# Tuning a minibinder against a hydrogenase maturation protease

The target is a bacterial hydrogenase maturation protease.

Target sequence: MTDKIIGIGNAWRGDDGAGAAVAERLREMGIDAEAQDGDGAELMESWKGCDGAIIIDAAVSGAPPGVVHRFDAAESEIPKRFFRYSSHLFGVAEAVETARLLGRLPKRLIVYGIEGANFNLGSPMSPEVEKAVTETAALIKGELDHA

Starting binder sequence: PPPRVLGRLRRESRARVARVTAAAREILELLAAHGDERGAEGYPIVAAGFPQMLEAARRTERRFDELERQ

Computed backbone of the complex, before any changes:
């Protein structure tokens, strides 16, 4: 069984670095995870042929900073509005729905959205999001242990 | 970085762009062949991302050109 773990984001833009930070924390725990900029074609190519995938990205939904959202693609569509501030017109939510349409969606695909507050170039990640990064890495380890 | 390392990184970057470009084209072909409302809805979304990806690739090539002149 093969699972692909991808953190999306840019460490140079504050909380937009959340997904990449989760990937780094997972690597420190000995779990194979990579970072990407979030292009949908690249995401689909990366999870091609995998039994499962876990994607982590920053979210903007109006929830408090550091809130961790979990979306199971098997249960519902990924809400585009949580990820619509991405620079990618074809991003994570679009890639999941396109893969579903084409019969190319992994059996198990989970998207974690970490609510961000500050996306300014050069800003550090906010404390609430730093805590959420650690929390999300632990949640992902739990996913892999129960898979 | 040394010229040998820079050459390898440039080749790796080009290989990635080629893979992602091919993947995007395959996705567009599959959506076009799907032949229903859902395929027709998905096609413009993927198609809109293609120019964005190509422009990013061009910026990366310009950066490699700059580094090779140093």
């Amino acid at each position: 069984m093969t699972d692909k773990i991808i953190g999306i984001g840019n460490a140079w833009r504050g909380d937009d670095g959340a997904g990449a930070a989760v990937a780094e924390r997972l690597r420190e725990m000995g779990i194979d995870a990579e970072a990407q900029d979030g292009d949908g074609a690249e995401l689909m190519e990366s999870w091609k042929g995998c039994d499962g995938a876990i994607i982590i990205d920053a979210a903007v939904s109006g929830a408090p900073p550091g809130v961790v959202h979990r979306f199971d693609a098997a249960e519902s569509e990924i809400p585009k509005r949580f990820f619509r501030y991405s620079s990618h017109l074809f991003g994570v939510a679009e890639a999941v729905e396109t893969a579903r349409l084409l019969g190319r969606l992994p059996k198990r695909l989970i998207v974690y959205g970490i609510e961000g507050a500050n996306f300014n170039l050069g800003s550090p990640m906010s404390p609430e999001v730093e805590k959420a990064v650690t929390e999300t890495a632990a949640l992902i380890k739990g996913e892999l242990d129960h898979a | 970085p040394p010229p040998r390392v820079l050459g390898r990184l440039r080749r790796e970057s080009r290989a990635r762009v080629a893979r992602v470009t091919a993947a995007a084209r395959e996705i567009l072909e599959l959506l076009a062949a799907h032949g229903d409302e859902r395929g027709a809805e998905g096609y413009p979304i993927v198609a809109a991302g293609f120019p964005q990806m190509l422009e990013a690739a061009r910026r990366t090539e310009r950066r490699f050109d700059e580094l090779e002149r140093q």

All structures and binding effects here are computed predictions, untested by experiment.

## Round 1: p.Val20Arg

What happens when arginine replaces Val20 in the binder's first helix? The predicted effect is negative, so the starting design remains the template, the best design so far. Valine rests against the target's Ala41 and Glu42. The variant cannot be placed reliably on the target, leaving the cause unclear.

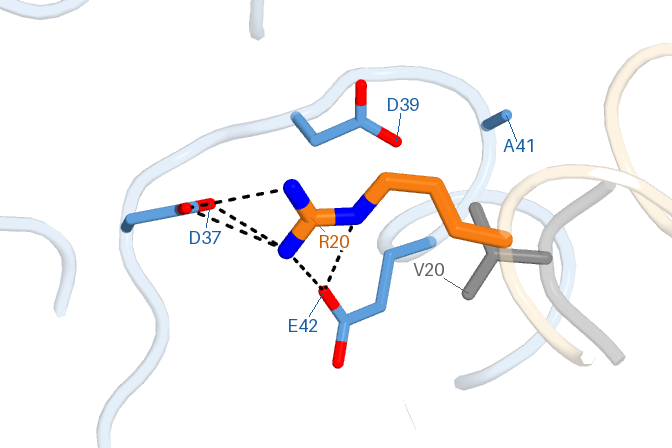
p.Val20Arg, with the old side chain in gray, the new one in orange, and target Asp37, Asp39, Ala41 and Glu42 in blue. Only one of the repeated predictions is pictured each time, with dashes for its possible hydrogen bonds; the text counts only contacts that most of the models share.

## Round 2: p.Ala48Trp

How does tryptophan fare in place of Ala48, in the binder's second helix? It is predicted to impair binding. Alanine touches target Leu89, while the variant has no dependable bound model. There may be too little room for an indole ring.

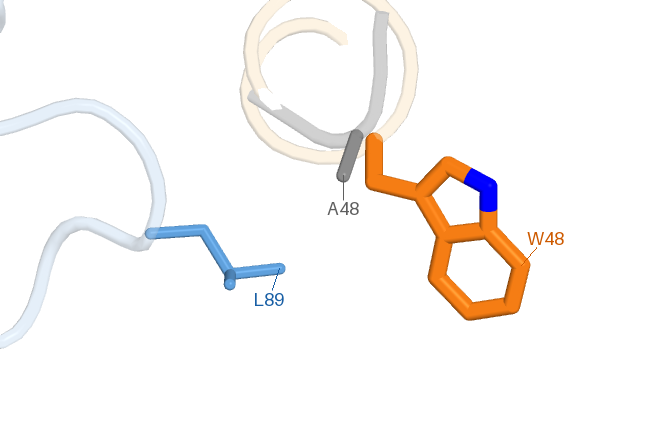
p.Ala48Trp beside target Leu89.

## Round 3: p.Val46Met

What does methionine do in place of the binder's Val46, also in helix 2? Predicted affinity is much lower. Valine lies against target Phe90, and with methionine the binder's placement becomes uncertain. Both side chains are hydrophobic, so valine's compact shape probably matters.

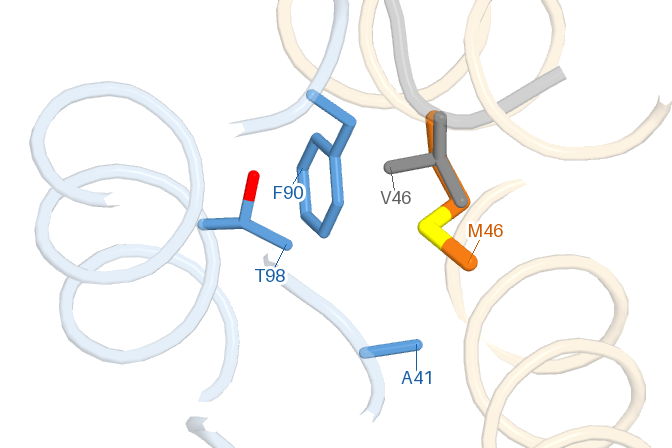
p.Val46Met with target Ala41, Phe90 and Thr98.

## Round 4: p.Leu31Met

What if methionine replaces Leu31 in binder helix 1? The substitution is predicted to be strongly deleterious. Leucine nestles against target Thr98 and Leu102, whereas the variant yields no trustworthy complex. A longer, more flexible chain may fit this spot poorly.

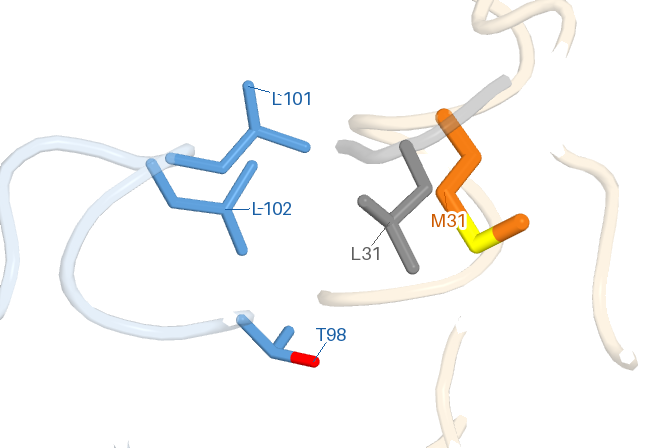
p.Leu31Met, overlaid on the template's pose, with target Thr98, Leu101 and Leu102.

## Round 5: p.Gly42Leu

How does the binder respond to leucine in place of Gly42 in helix 2? Predicted affinity is much higher, and this variant becomes the template.

Glycine has no consistent contact with the target, while leucine reaches target Leu101. Elsewhere, binder Arg38 gains a salt bridge to target Glu97, and binder Ile45 meets target Phe90. Leucine plausibly covers exposed hydrophobic surface. It also favors helices far more than glycine does, so it may steady its neighbors.

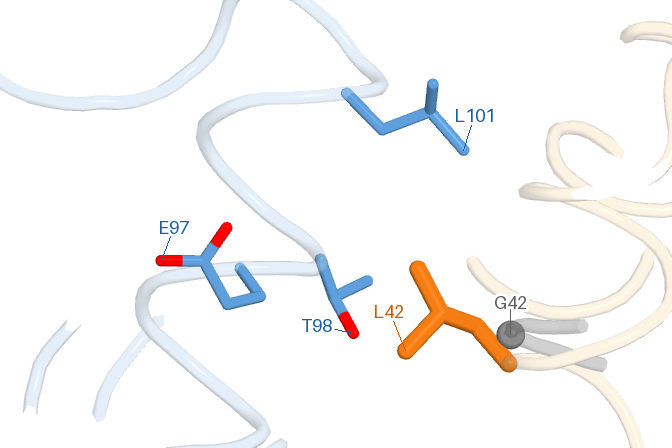
p.Gly42Leu with target Glu97, Thr98 and Leu101.

## Round 6: p.His34Asp

What follows when aspartate replaces His34 in binder helix 1? The predicted effect is strongly negative. Histidine leans on target Leu101, and the variant has no reliable bound arrangement. A short, charged side chain is probably a poor partner for leucine, since a carboxylate is costly to remove from water.

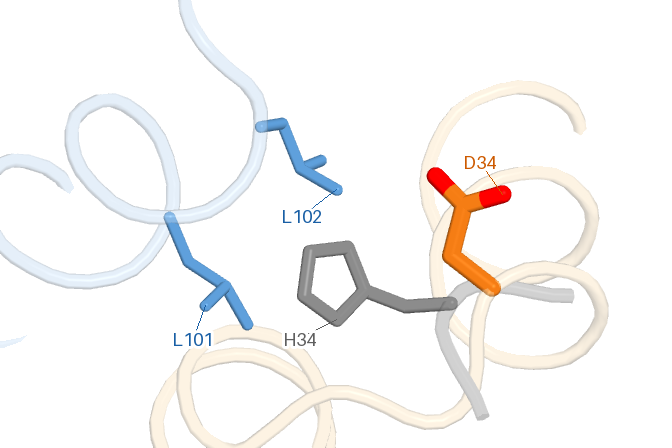
p.His34Asp, overlaid on the template's pose, with target Leu101 and Leu102.

## Round 7: p.Arg38Phe

How does phenylalanine compare with Arg38 in binder helix 2? It is predicted to impair binding severely. Arginine forms salt bridges with target Glu77 and Glu97 and also touches Leu101. The variant's position is uncertain, but an aromatic ring cannot supply those charge pairs, which likely contributes to the loss.

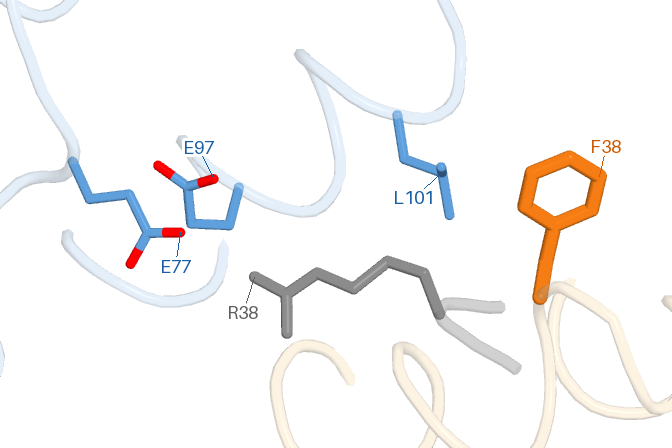
p.Arg38Phe, overlaid on the template's pose, with target Glu77, Glu97 and Leu101.

## Round 8: p.Val20Arg alongside Leu42

What does arginine at binder position 20 do now that the template carries Leu42? Predicted affinity is lower. Arginine forms salt bridges with target Asp37 and Glu42 and lies along Asp39 and Glu42, but loses valine's contact with Ala41. The new charge pairs may not repay the cost of desolvating and ordering a long side chain.

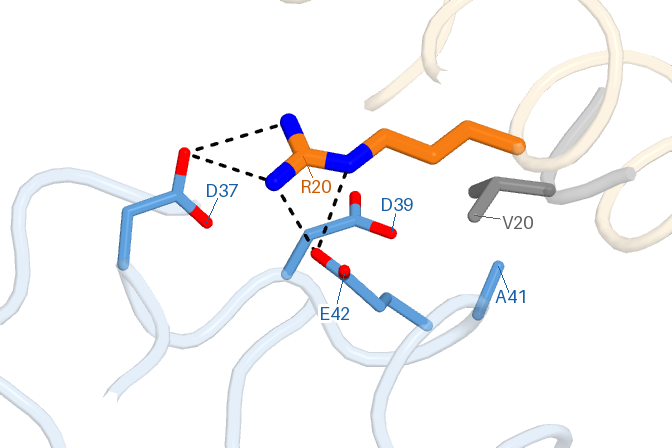
p.Val20Arg with target Asp37, Asp39, Ala41 and Glu42.

## Round 9: p.Ile27Val

What comes of shortening Ile27, in binder helix 1, to valine? The substitution is predicted to be deleterious. Isoleucine spans target Ala41 and Met44, while valine reaches only Met44. Removing a single carbon seems to leave a gap in the packing.

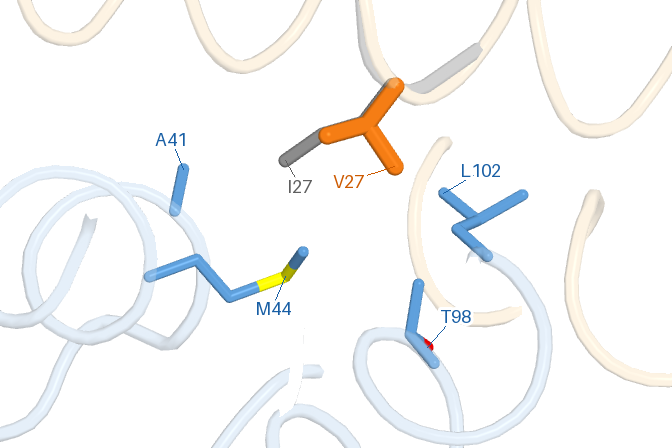
p.Ile27Val with target Ala41, Met44, Thr98 and Leu102.

## Round 10: p.Leu31Trp

How does tryptophan do in place of the binder's Leu31? The predicted effect is negative and large. Leucine fits against target Thr98 and Leu102, but no convincing complex emerges with tryptophan. Together with the methionine result, this suggests limited space.

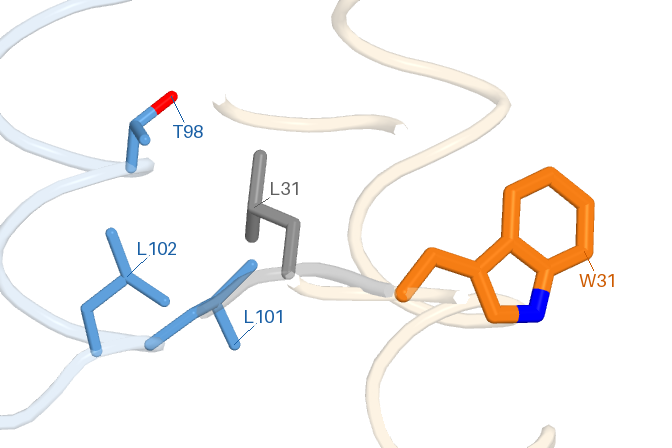
p.Leu31Trp with target Thr98, Leu101 and Leu102.

## Round 11: p.His34Leu

What if the binder's His34 becomes leucine? The change is predicted to be neutral, and the template keeps histidine. Either side chain rests against target Leu101. Considering aspartate as well, this position appears to need an uncharged surface against that leucine, with or without a ring.

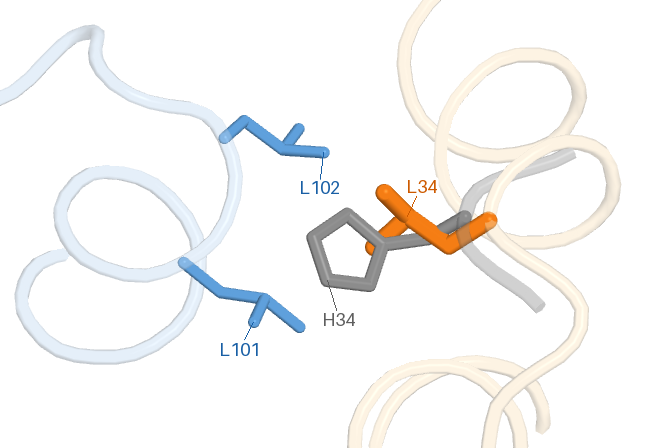
p.His34Leu with target Leu101 and Leu102.

## Round 12: p.Ala23Lys

What is the effect of lysine in place of Ala23 in binder helix 1? It is predicted to impair binding. Alanine touches target Glu45. Lysine keeps that contact and adds target Met44, but brings its positive charge near target Lys48. Repulsion may outweigh the added packing.

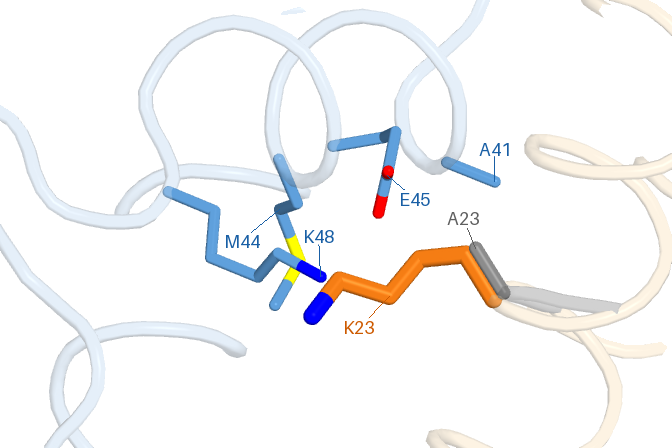
p.Ala23Lys with target Ala41, Met44, Glu45 and Lys48.

## Round 13: p.Gln52Ser

How does serine fare in place of Gln52 in binder helix 2? Predicted affinity is lower. Glutamine hydrogen-bonds to the backbone of Ser87 and Leu89 in a target loop, and lies against His88 and Leu89. Serine makes no lasting contact: although polar too, it is presumably too short to reach.

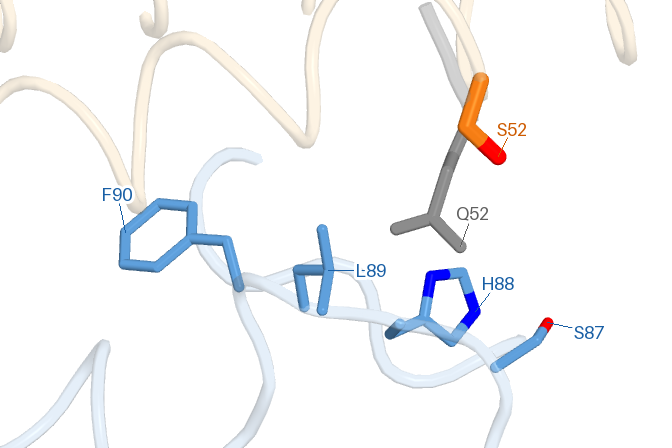
p.Gln52Ser with target Ser87, His88, Leu89 and Phe90.

## Round 14: p.Ala24Tyr

What happens when tyrosine replaces Ala24 in binder helix 1? It is predicted to improve binding, and joins Leu42 in the template.

Alanine only grazes target Ala41. Tyrosine hydrogen-bonds to target Asp39 and settles against Asp39, Ala41 and Phe90. Binder Met53 also gains contact with target Asp39, while binder Gln52 loses its packing against target Leu89. A ring tipped with a hydroxyl seems well suited to this partly nonpolar, partly acidic patch.

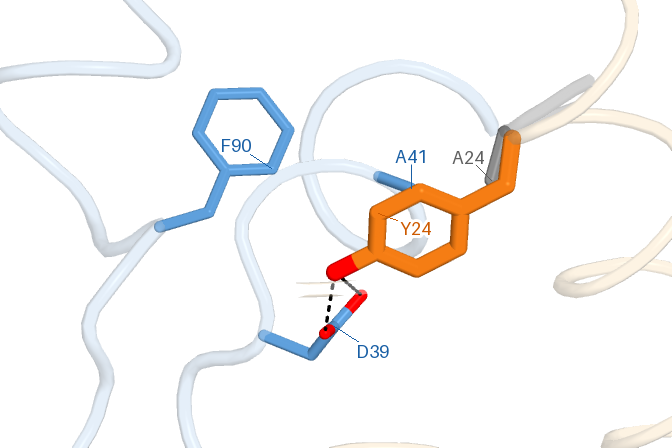
p.Ala24Tyr with target Asp39, Ala41 and Phe90.

## Round 15: p.Arg16Lys

How does lysine compare with Arg16 in binder helix 1? Predicted affinity is about the same, and arginine stays. Lysine still touches target Glu42 but lacks arginine's salt bridge to it, which suggests that this bridge adds little.

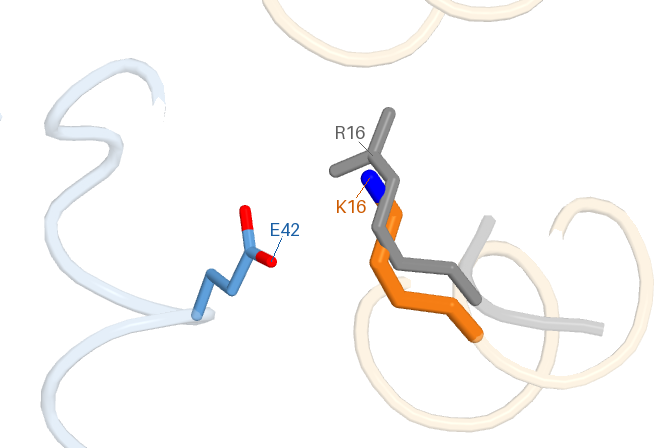
p.Arg16Lys beside target Glu42.

## Round 16: p.Val20Arg alongside Tyr24 and Leu42

What does arginine at binder position 20 do with Tyr24 also present? The predicted effect is neutral, so valine remains.

Arginine again trades contact with target Ala41 for salt bridges to Asp37 and Glu42, lying along Asp39 and Glu42. Binder Leu42 and Gln52 gain packing against target Glu97 and Leu89 respectively, while binder Ala48 and Met53 lose theirs against target Leu89 and Asp39. These shifts may offset one another. The outcome of a substitution can depend on its template.

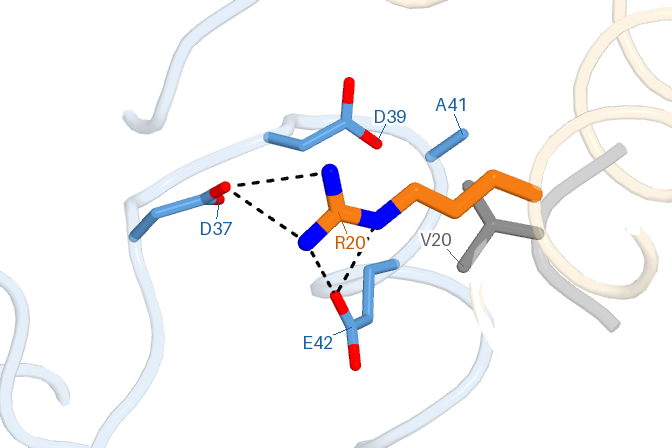
p.Val20Arg near target Asp37, Asp39, Ala41 and Glu42.

## Round 17: p.Glu26Thr

What if threonine replaces Glu26 in binder helix 1? The substitution is predicted to be neutral and is not carried forward. Glutamate forms salt bridges with target Lys48 and Arg104, whereas threonine has no persistent partner. Water competes for charged groups, which may explain why these bridges seem dispensable.

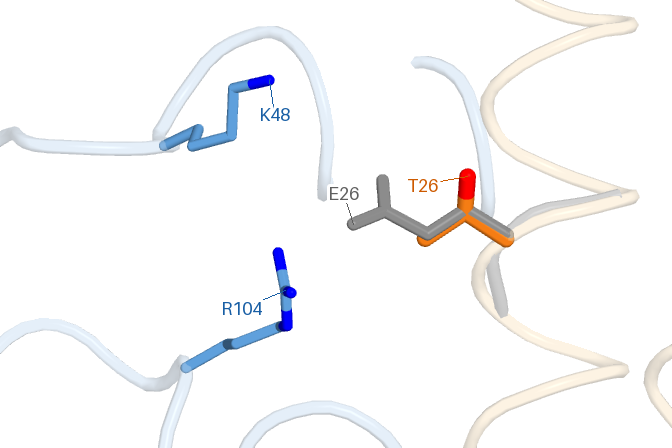
p.Glu26Thr with target Lys48 and Arg104.

## Round 18: p.Leu31Thr

How does threonine do in place of the binder's Leu31? Predicted binding is essentially unchanged, and leucine stays. Threonine only brushes target Thr98, Leu101 and Leu102, while binder Leu42 gains contact with target Glu97. Position 31 seems to tolerate a smaller side chain better than a longer or bulkier one, though methionine and tryptophan are judged on earlier templates.

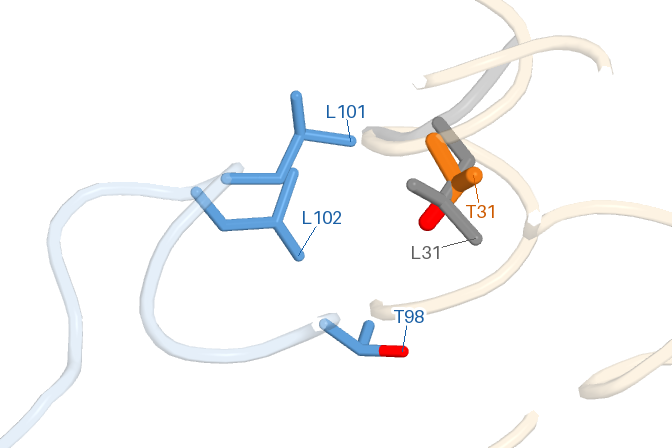
p.Leu31Thr with target Thr98, Leu101 and Leu102.

## Round 19: p.Leu30Glu

What follows when glutamate replaces Leu30 in binder helix 1? The predicted effect is neutral, leaving the template as it is. Glutamate keeps the contact with target Leu102 and adds a salt bridge to target Arg104. That pairing may just compensate for the loss of hydrophobic character.

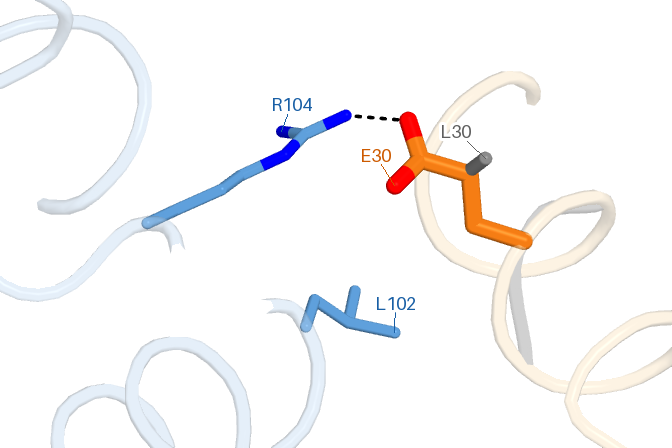
p.Leu30Glu with target Leu102 and Arg104.

## The design with p.Ala24Tyr and p.Gly42Leu

The best design overall carries p.Ala24Tyr and p.Gly42Leu. Its predicted affinity is much higher than that of the start, and its interface is modeled with confidence.

Final binder sequence: PPPRVLGRLRRESRARVARVTAAYREILELLAAHGDERGAELYPIVAAGFPQMLEAARRTERRFDELERQ

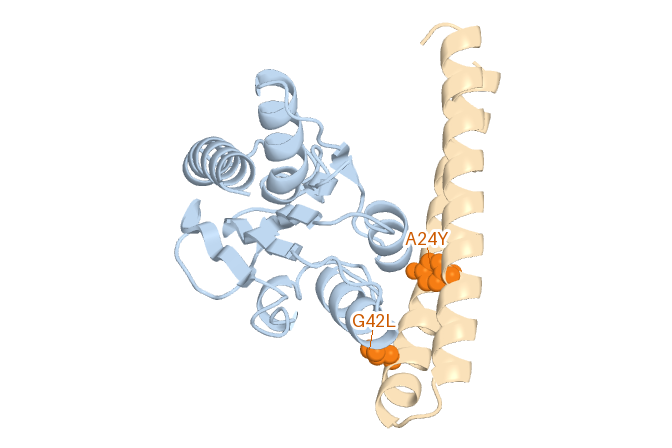
The whole final complex, with the target in pale blue, the binder in pale orange, and the side chains from p.Ala24Tyr and p.Gly42Leu as orange spheres.

## What this target wants from a binder

The predictions favor closely fitted hydrophobic side chains on both binder helices: Leu42 against target Leu101, Val46 against target Phe90, and Ile27 against target Ala41 and Met44. At binder position 34, histidine and leucine serve about equally against target Leu101.

Among polar contacts, they favor side chains that combine reach with packing. Binder Tyr24 meets target Asp39 and Phe90, binder Arg38 pairs with target Glu77 and Glu97, and binder Gln52 reaches the target's loop backbone. Salt bridges from binder positions 16, 26 and 30 appear to matter little, and arginine at position 20 never surpasses valine.

The predictions argue against methionine or tryptophan at binder position 31, methionine at 46 and tryptophan at 48, where space seems tight. They also disfavor shortening binder Ile27 or Gln52, exchanging Arg38 for phenylalanine, and placing aspartate at 34 beside target Leu101 or lysine at 23 near target Lys48. The predicted gains come at binder positions 24 and 42, where a tiny residue with little or no contact gives way to one that matches the target surface facing it.